A tryptophan near the C-terminus of dynein light chain, here from Heterotrichida, offers a broad aromatic face at a site built largely from β-strands and a flanking helix. A 72-residue minibinder is mutated against this site. All structures and binding outcomes below are computed predictions, not measurements.

Target: MAADLSGVDYKKLTQGKTINKFSDMQAEVMNEAIEIVTSTIEKYTKSEALEISDATRFIKEQMDKSFGPSWHVCIGEGYSFDITSQKQNLLYMYYSGIYAILLWKC

Starting binder: SSLTLEDLELIIEAAAEHPDEPELDVELPGGTRLRLEIREVPHDDPDERYLRVTARDEDGAVVMVDFQWVPR

A model of the two together, with the target as the first chain:
Amino acid sequence: MAADLSGVDYKKLTQGKTINKFSDMQAEVMNEAIEIVTSTIEKYTKSEALEISDATRFIKEQMDKSFGPSWHVCIGEGYSFDITSQKQNLLYMYYSGIYAILLWKC
Amino acid sequence: SSLTLEDLELIIEAAAEHPDEPELDVELPGGTRLRLEIREVPHDDPDERYLRVTARDEDGAVVMVDFQWVPR
């Protein structure tokens, strides 16, 4: 990348792909979780279609490794989640306007 | 279409209670009907099984995928 010459446009494009809808995580945990989700979705997207099962498994395993078990990770296409205020280390986000991602730790 | 956290927990619990059912039909409290595909992911843990649940609506769209450990 003409890295930081196009960094403004690159950051807008990258940030425009993700929307943090709700989180009660501490900021450092939330930022790492978002990075795990976004890098995983990019890794498992083939021909603009996400391999949802593989991505879900990888995200769960990385979250369990980084923050201890037991994380649930749910990814839906074209669905949304009706989330109210939670106290369960929860992150609810969208990626690409299509994928709803919900993470939480029991 | 939206699902509550309680809906997701019901799906997760239904899969955990029926780990040997490859397909399970559920109806959520709001009337949404889903088909759960439940598959054991091979793993050598002596105490737990690793399950994948894929929930699809009546049109076949994937509503959620989840992975969880359940007792043997």

Initially, the binder's first strand pairs with target S80 and D82, its helix covers target W104, and its fifth strand lies between target C74 and the flanking helix. Each mutant is compared with the reference, the best design so far.

## Mutant 1: L5F, D66E

If L5F with D66E is tested, it should come out level with the reference. Leucine 5 touches target W104, while phenylalanine also reaches I83, K87, L90 and L102. Binder E66, however, loses the aspartate's hydrogen bond to target H72. The effects may cancel, and neither mutation is kept.

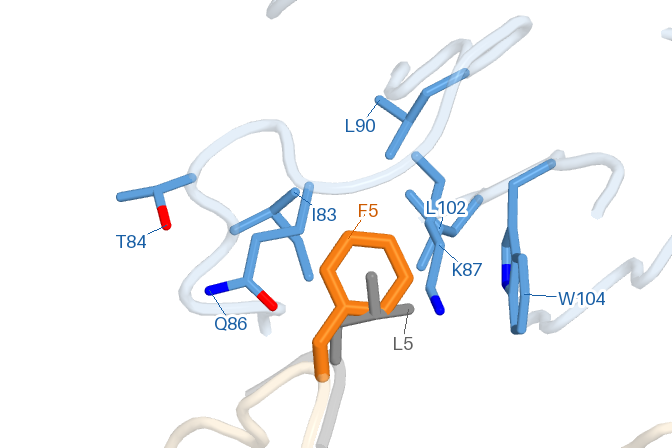
L5F near target I83, L90 and W104, with the old side chain gray, the new one orange and target residues blue. The close-ups each come from a single predicted structure, whose polar contacts are dashed; the text goes by what most predictions agree on, which may be fewer bonds.

## Mutant 2: M64V, Q68D

With M64V and Q68D, predicted binding improves greatly. In the fifth strand, methionine 64 rests on target C74; valine, well suited to β-strands, instead meets I52 and T56 and makes a backbone hydrogen bond with I75. Glutamine 68 only grazes target H72, whereas aspartate forms a salt bridge with K60 and a hydrogen bond with S70, despite nearby acidic D64.

The strand appears to resettle, placing binder V65 on target C74 and binder F67 on target H72. Both mutations enter the reference.

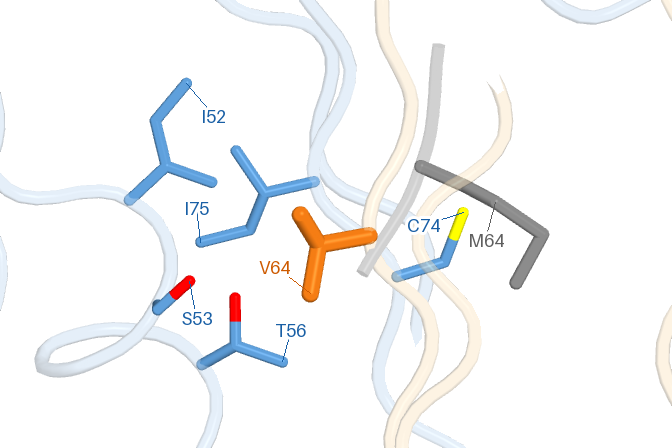
M64V beside target I52, T56, C74 and I75.

## Mutant 3: L8I, I12H

All told, the L8I/I12H mutant is predicted to bind far more weakly. In the reference helix, L8 contacts target C74, F81 and W104, and I12 contacts H72 and W104. The mutant has no reliable docked structure. A polar histidine may suit this nonpolar patch poorly.

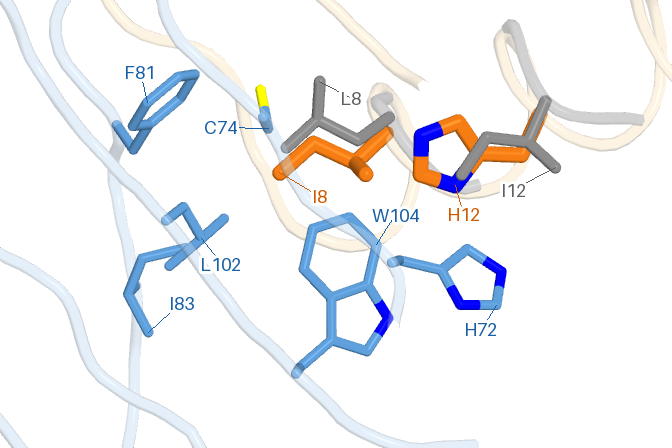
L8I and I12H overlaid on the reference pose, near target H72, F81 and W104.

## Mutant 4: V64D, F67H

Introduced into the reference, V64D and F67H produce a large loss in predicted binding. No dependable pose emerges. Aspartate would put a charge where valine lies against target I52 and T56, and histidine offers target H72 a smaller, more polar ring than phenylalanine. Either could be responsible.

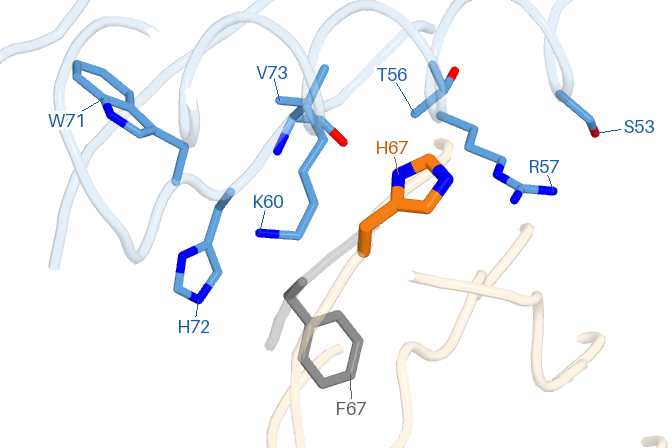
F67H overlaid on the reference pose, near target K60, W71 and H72.

## Mutant 5: Y50K, D68Q

The Y50K/D68Q mutant is expected to be a much weaker binder than the reference. Its placement is uncertain. Lysine replaces a fourth-strand tyrosine that lies against target K60 and hydrogen-bonds to target D64. Restoring glutamine 68 removes the charge that pairs with target K60, a plausible cause of the loss.

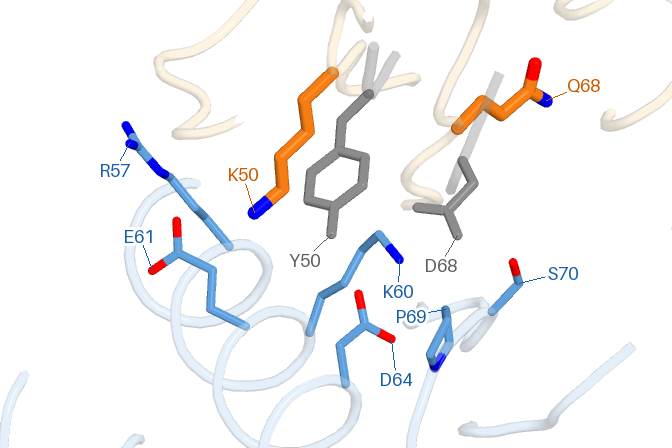
D68Q and Y50K overlaid on the reference pose, near target K60, D64 and S70.

## Mutant 6: I12S, V65I

As for I12S with V65I, the binder ends up far worse in predicted binding. It finds no convincing pose. Serine is probably too small and polar to cover target H72 and W104 as isoleucine does, though the added bulk at binder position 65 could also crowd target C74.

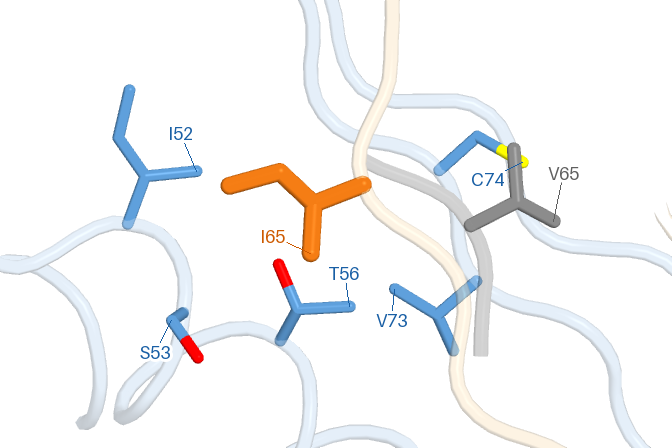
V65I near target T56, V73 and C74.

## Mutant 7: L5S, V64M

If L5S with V64M is tested, it should fall far behind the reference. Serine removes the leucine lying on target W104, and methionine displaces the valine fitted against target I52 and T56. With no trustworthy pose, lost nonpolar contact is only a likely explanation.

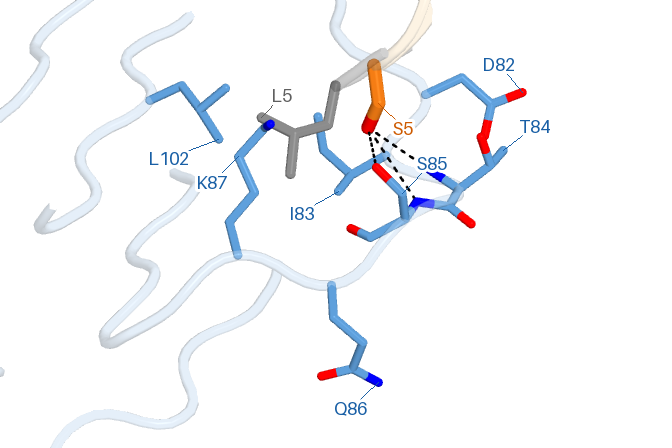
L5S near target I83, K87 and L102.

## Mutant 8: L3Y, P42Q

With L3Y and P42Q, modelled binding worsens sharply. In the first strand, tyrosine keeps leucine's contacts with target Y79 and F81 and its backbone pairing, adding a hydrogen bond to Y79. Loop glutamine 42 loses proline's packing and backbone hydrogen bond with target R57, and binder A61 leaves target G78. These modest changes do not clearly explain so large a drop.

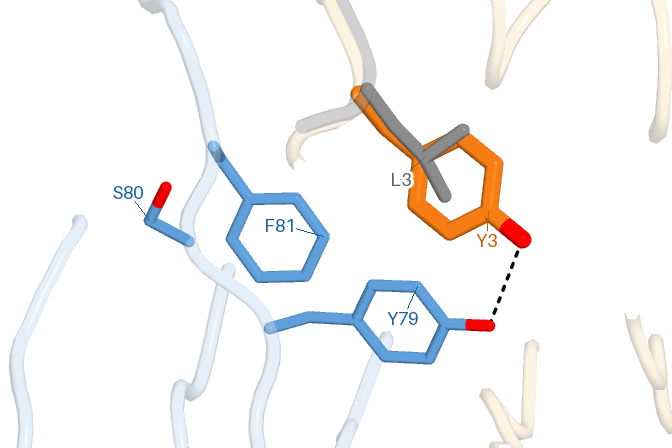
L3Y beside target Y79, S80 and F81.

## Mutant 9: I12F, R56N

Overall, the I12F/R56N mutant is predicted to bind much more weakly. It cannot be placed reliably. Binder R56 merely brushes target Y79, so suspicion falls on position 12, where a rigid ring may not fit isoleucine's space against target H72 and W104.

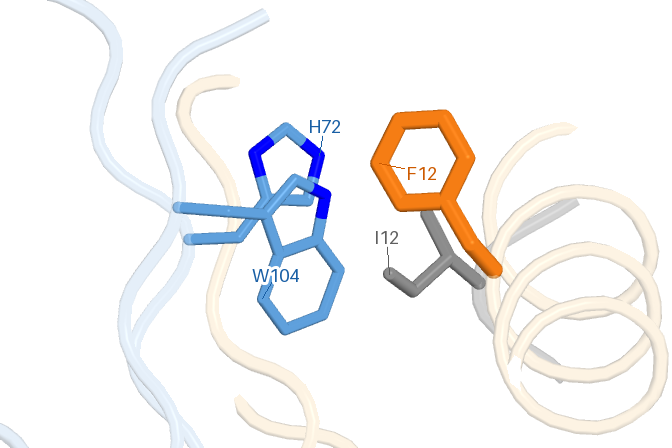
I12F overlaid on the reference pose, beside target H72 and W104.

## Mutant 10: E9S, V41K

Together, E9S and V41K produce a loss in predicted binding. Helix position 9 has no persistent contact before or after. In the third strand, valine 41 rests on target R57, while lysine brings a like charge close to it, and binder P42 loses its R57 contacts. Repulsion is the likely cause.

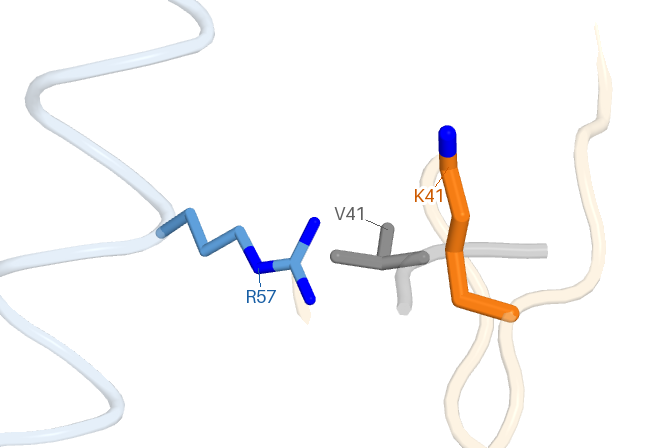
V41K beside target R57.

## Mutant 11: Y50H, D57N

The Y50H/D57N mutant is about equal to the reference in predicted binding. Histidine gives up tyrosine's hydrogen bond to target D64 but keeps K60 and adds R57. Asparagine 57 settles on target Y79, which the aspartate scarcely reaches. Gains and losses seem balanced, and the reference stands.

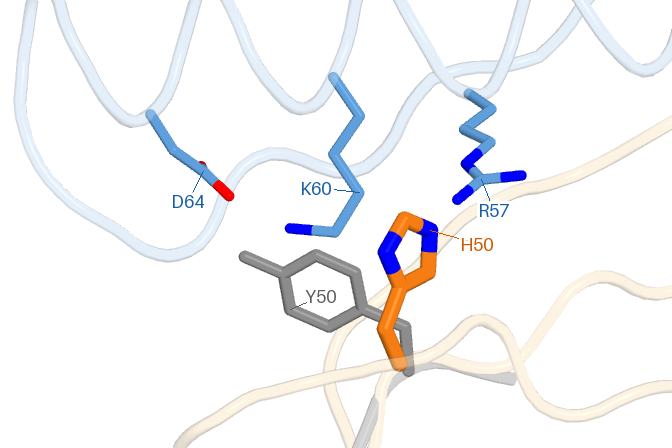
Y50H near target R57, K60 and D64.

## Mutant 12: Y50R, D66E

With Y50R and D66E, the binder ends up binding better in the prediction. Arginine turns tyrosine's hydrogen bond with target D64 into a salt bridge, while still lying against the like-charged K60. Glutamate 66 exchanges aspartate's contacts with target T56 and the R57 backbone for packing along R57 and K60, retaining backbone pairing with V73. Better charge matching along the target helix may explain the gain. Both mutations are carried forward.

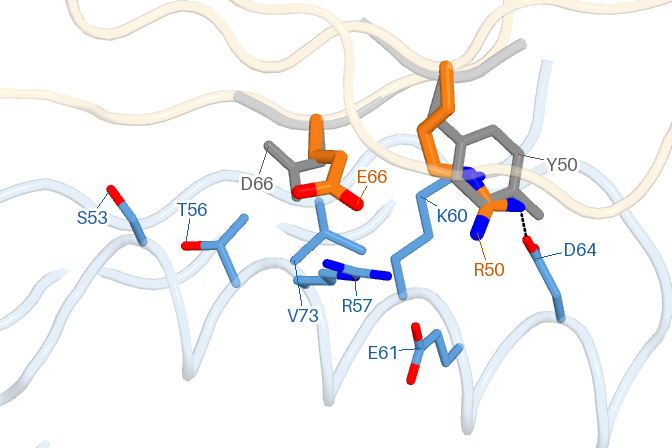
D66E and Y50R near target R57, K60, D64 and V73.

## Mutant 13: S2E, D68M

If S2E with D68M is tested, it should trail the reference by a wide margin. No credible pose is found. Methionine cannot reproduce aspartate's salt bridge to target K60 or its hydrogen bond to S70. Glutamate 2, replacing a serine with little contact, might also repel target D82.

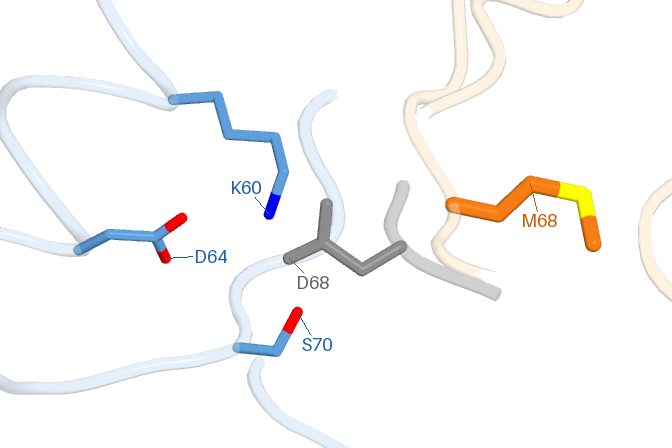
D68M overlaid on the reference pose, near target K60, D64 and S70.

## Mutant 14: S2L, F67L

With S2L and F67L, predicted binding worsens greatly. Leucine 2 makes fuller contact than serine with target S80, F81 and D82. Leucine 67, though, hardly reaches target H72, where phenylalanine rests, and binder D68 loses its packing against target S70. The aromatic ring may steady this end of the strand.

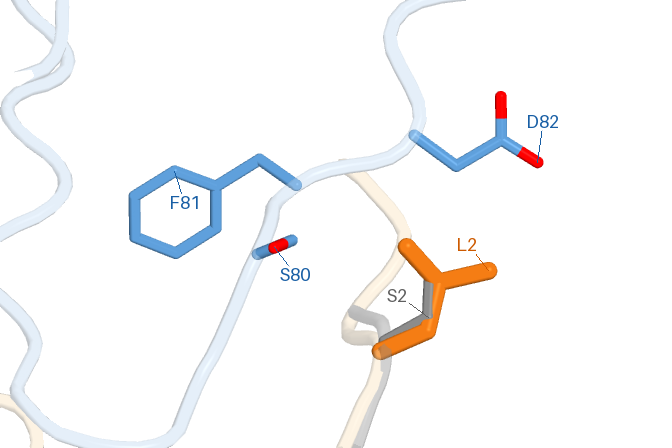
S2L beside target S80, F81 and D82.

## Mutant 15: L8I, V41E

All told, the L8I/V41E mutant is predicted to bind more strongly. Isoleucine keeps leucine's contacts with target C74, F81 and W104, suggesting that I12H is the greater problem in mutant 3. Glutamate 41 touches target R57 less than valine does, but may attract it from a distance, opposite to the lysine of mutant 10. Binder D57 also gains a hydrogen bond to target Y79. The pair joins the reference.

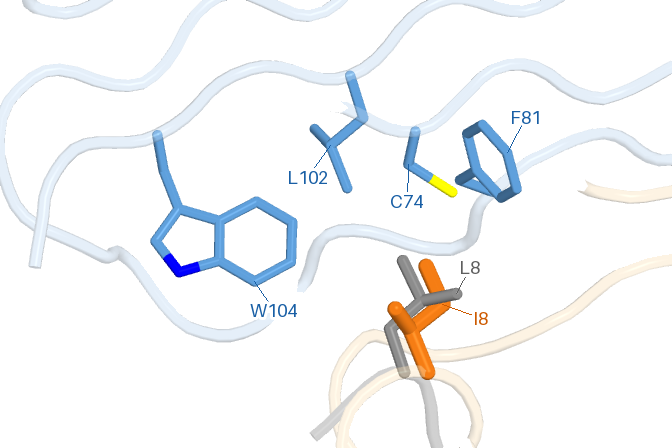
L8I beside target C74, F81, L102 and W104.

## Mutant 16: A61M, V63A

Introduced into the reference, A61M and V63A produce a large loss in computed binding. In the fifth strand, alanine 61 lies on target G78 and Y79, whereas methionine meets I52 instead. Valine 63 contacts target G76, Y79 and F81; alanine makes only glancing contacts. The pair probably spoils a close fit around target Y79.

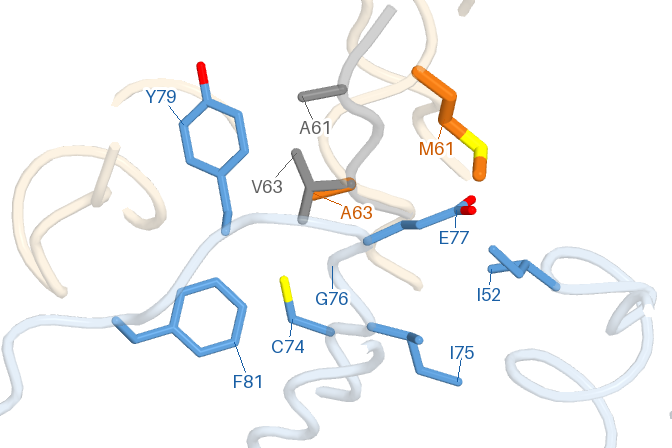
V63A and A61M near target I52, G76, Y79 and F81.

## Mutant 17: A61Y, V63H

The A61Y/V63H mutant is predicted to be a far weaker binder than the reference. Tyrosine loses alanine's contacts and only skims target E77. Histidine retains target G76 and F81 and adds S80, but loses Y79, as do binder S1 and L3. The larger side chains apparently disturb the packing of both binder strands.

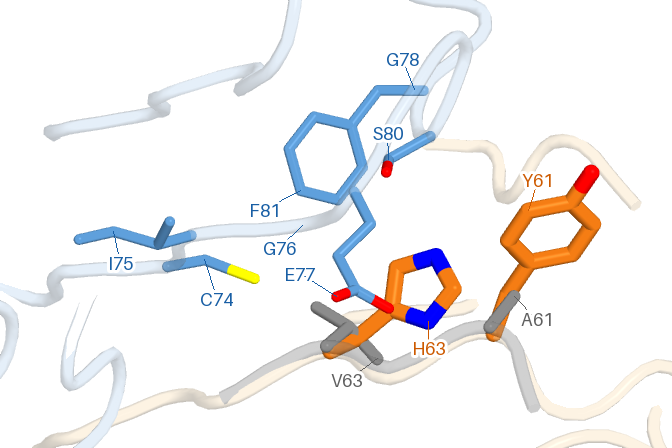
V63H and A61Y near target G76, E77, S80 and F81.

## What the target wants

The best design is mutant 15, carrying L8I, V41E, Y50R, M64V, D66E and Q68D. It has a confidently modelled interface and is predicted to bind far better than the start.

Final binder: SSLTLEDIELIIEAAAEHPDEPELDVELPGGTRLRLEIREEPHDDPDERRLRVTARDEDGAVVVVEFDWVPR

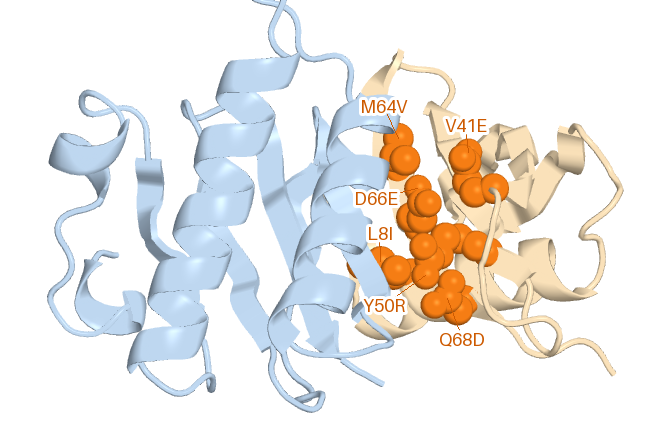
The final complex, with the target pale blue, the binder pale orange and side chains differing from the start as orange spheres.

Because mutations come in pairs, individual preferences remain inferences. The predictions favor backbone pairing on two fronts: binder S1 and L3 with target S80 and D82, and binder V62, V64 and E66 with target E77, I75 and V73. Over target W104 and F81, they favor nonpolar residues at binder positions 5 and 8, with isoleucine at 12. The fifth strand does best with alanine at 61, valines at 63 to 65, and phenylalanine at 67 against target H72.

Along the target helix, the predictions favor matched charges: binder D68 for target K60, binder R50 for target D64, and glutamates at binder positions 41 and 66 near target R57. They disfavor lysine at binder position 41, losing the acid at 68, polar residues at 5, 12 or 64, and bulky residues at 61.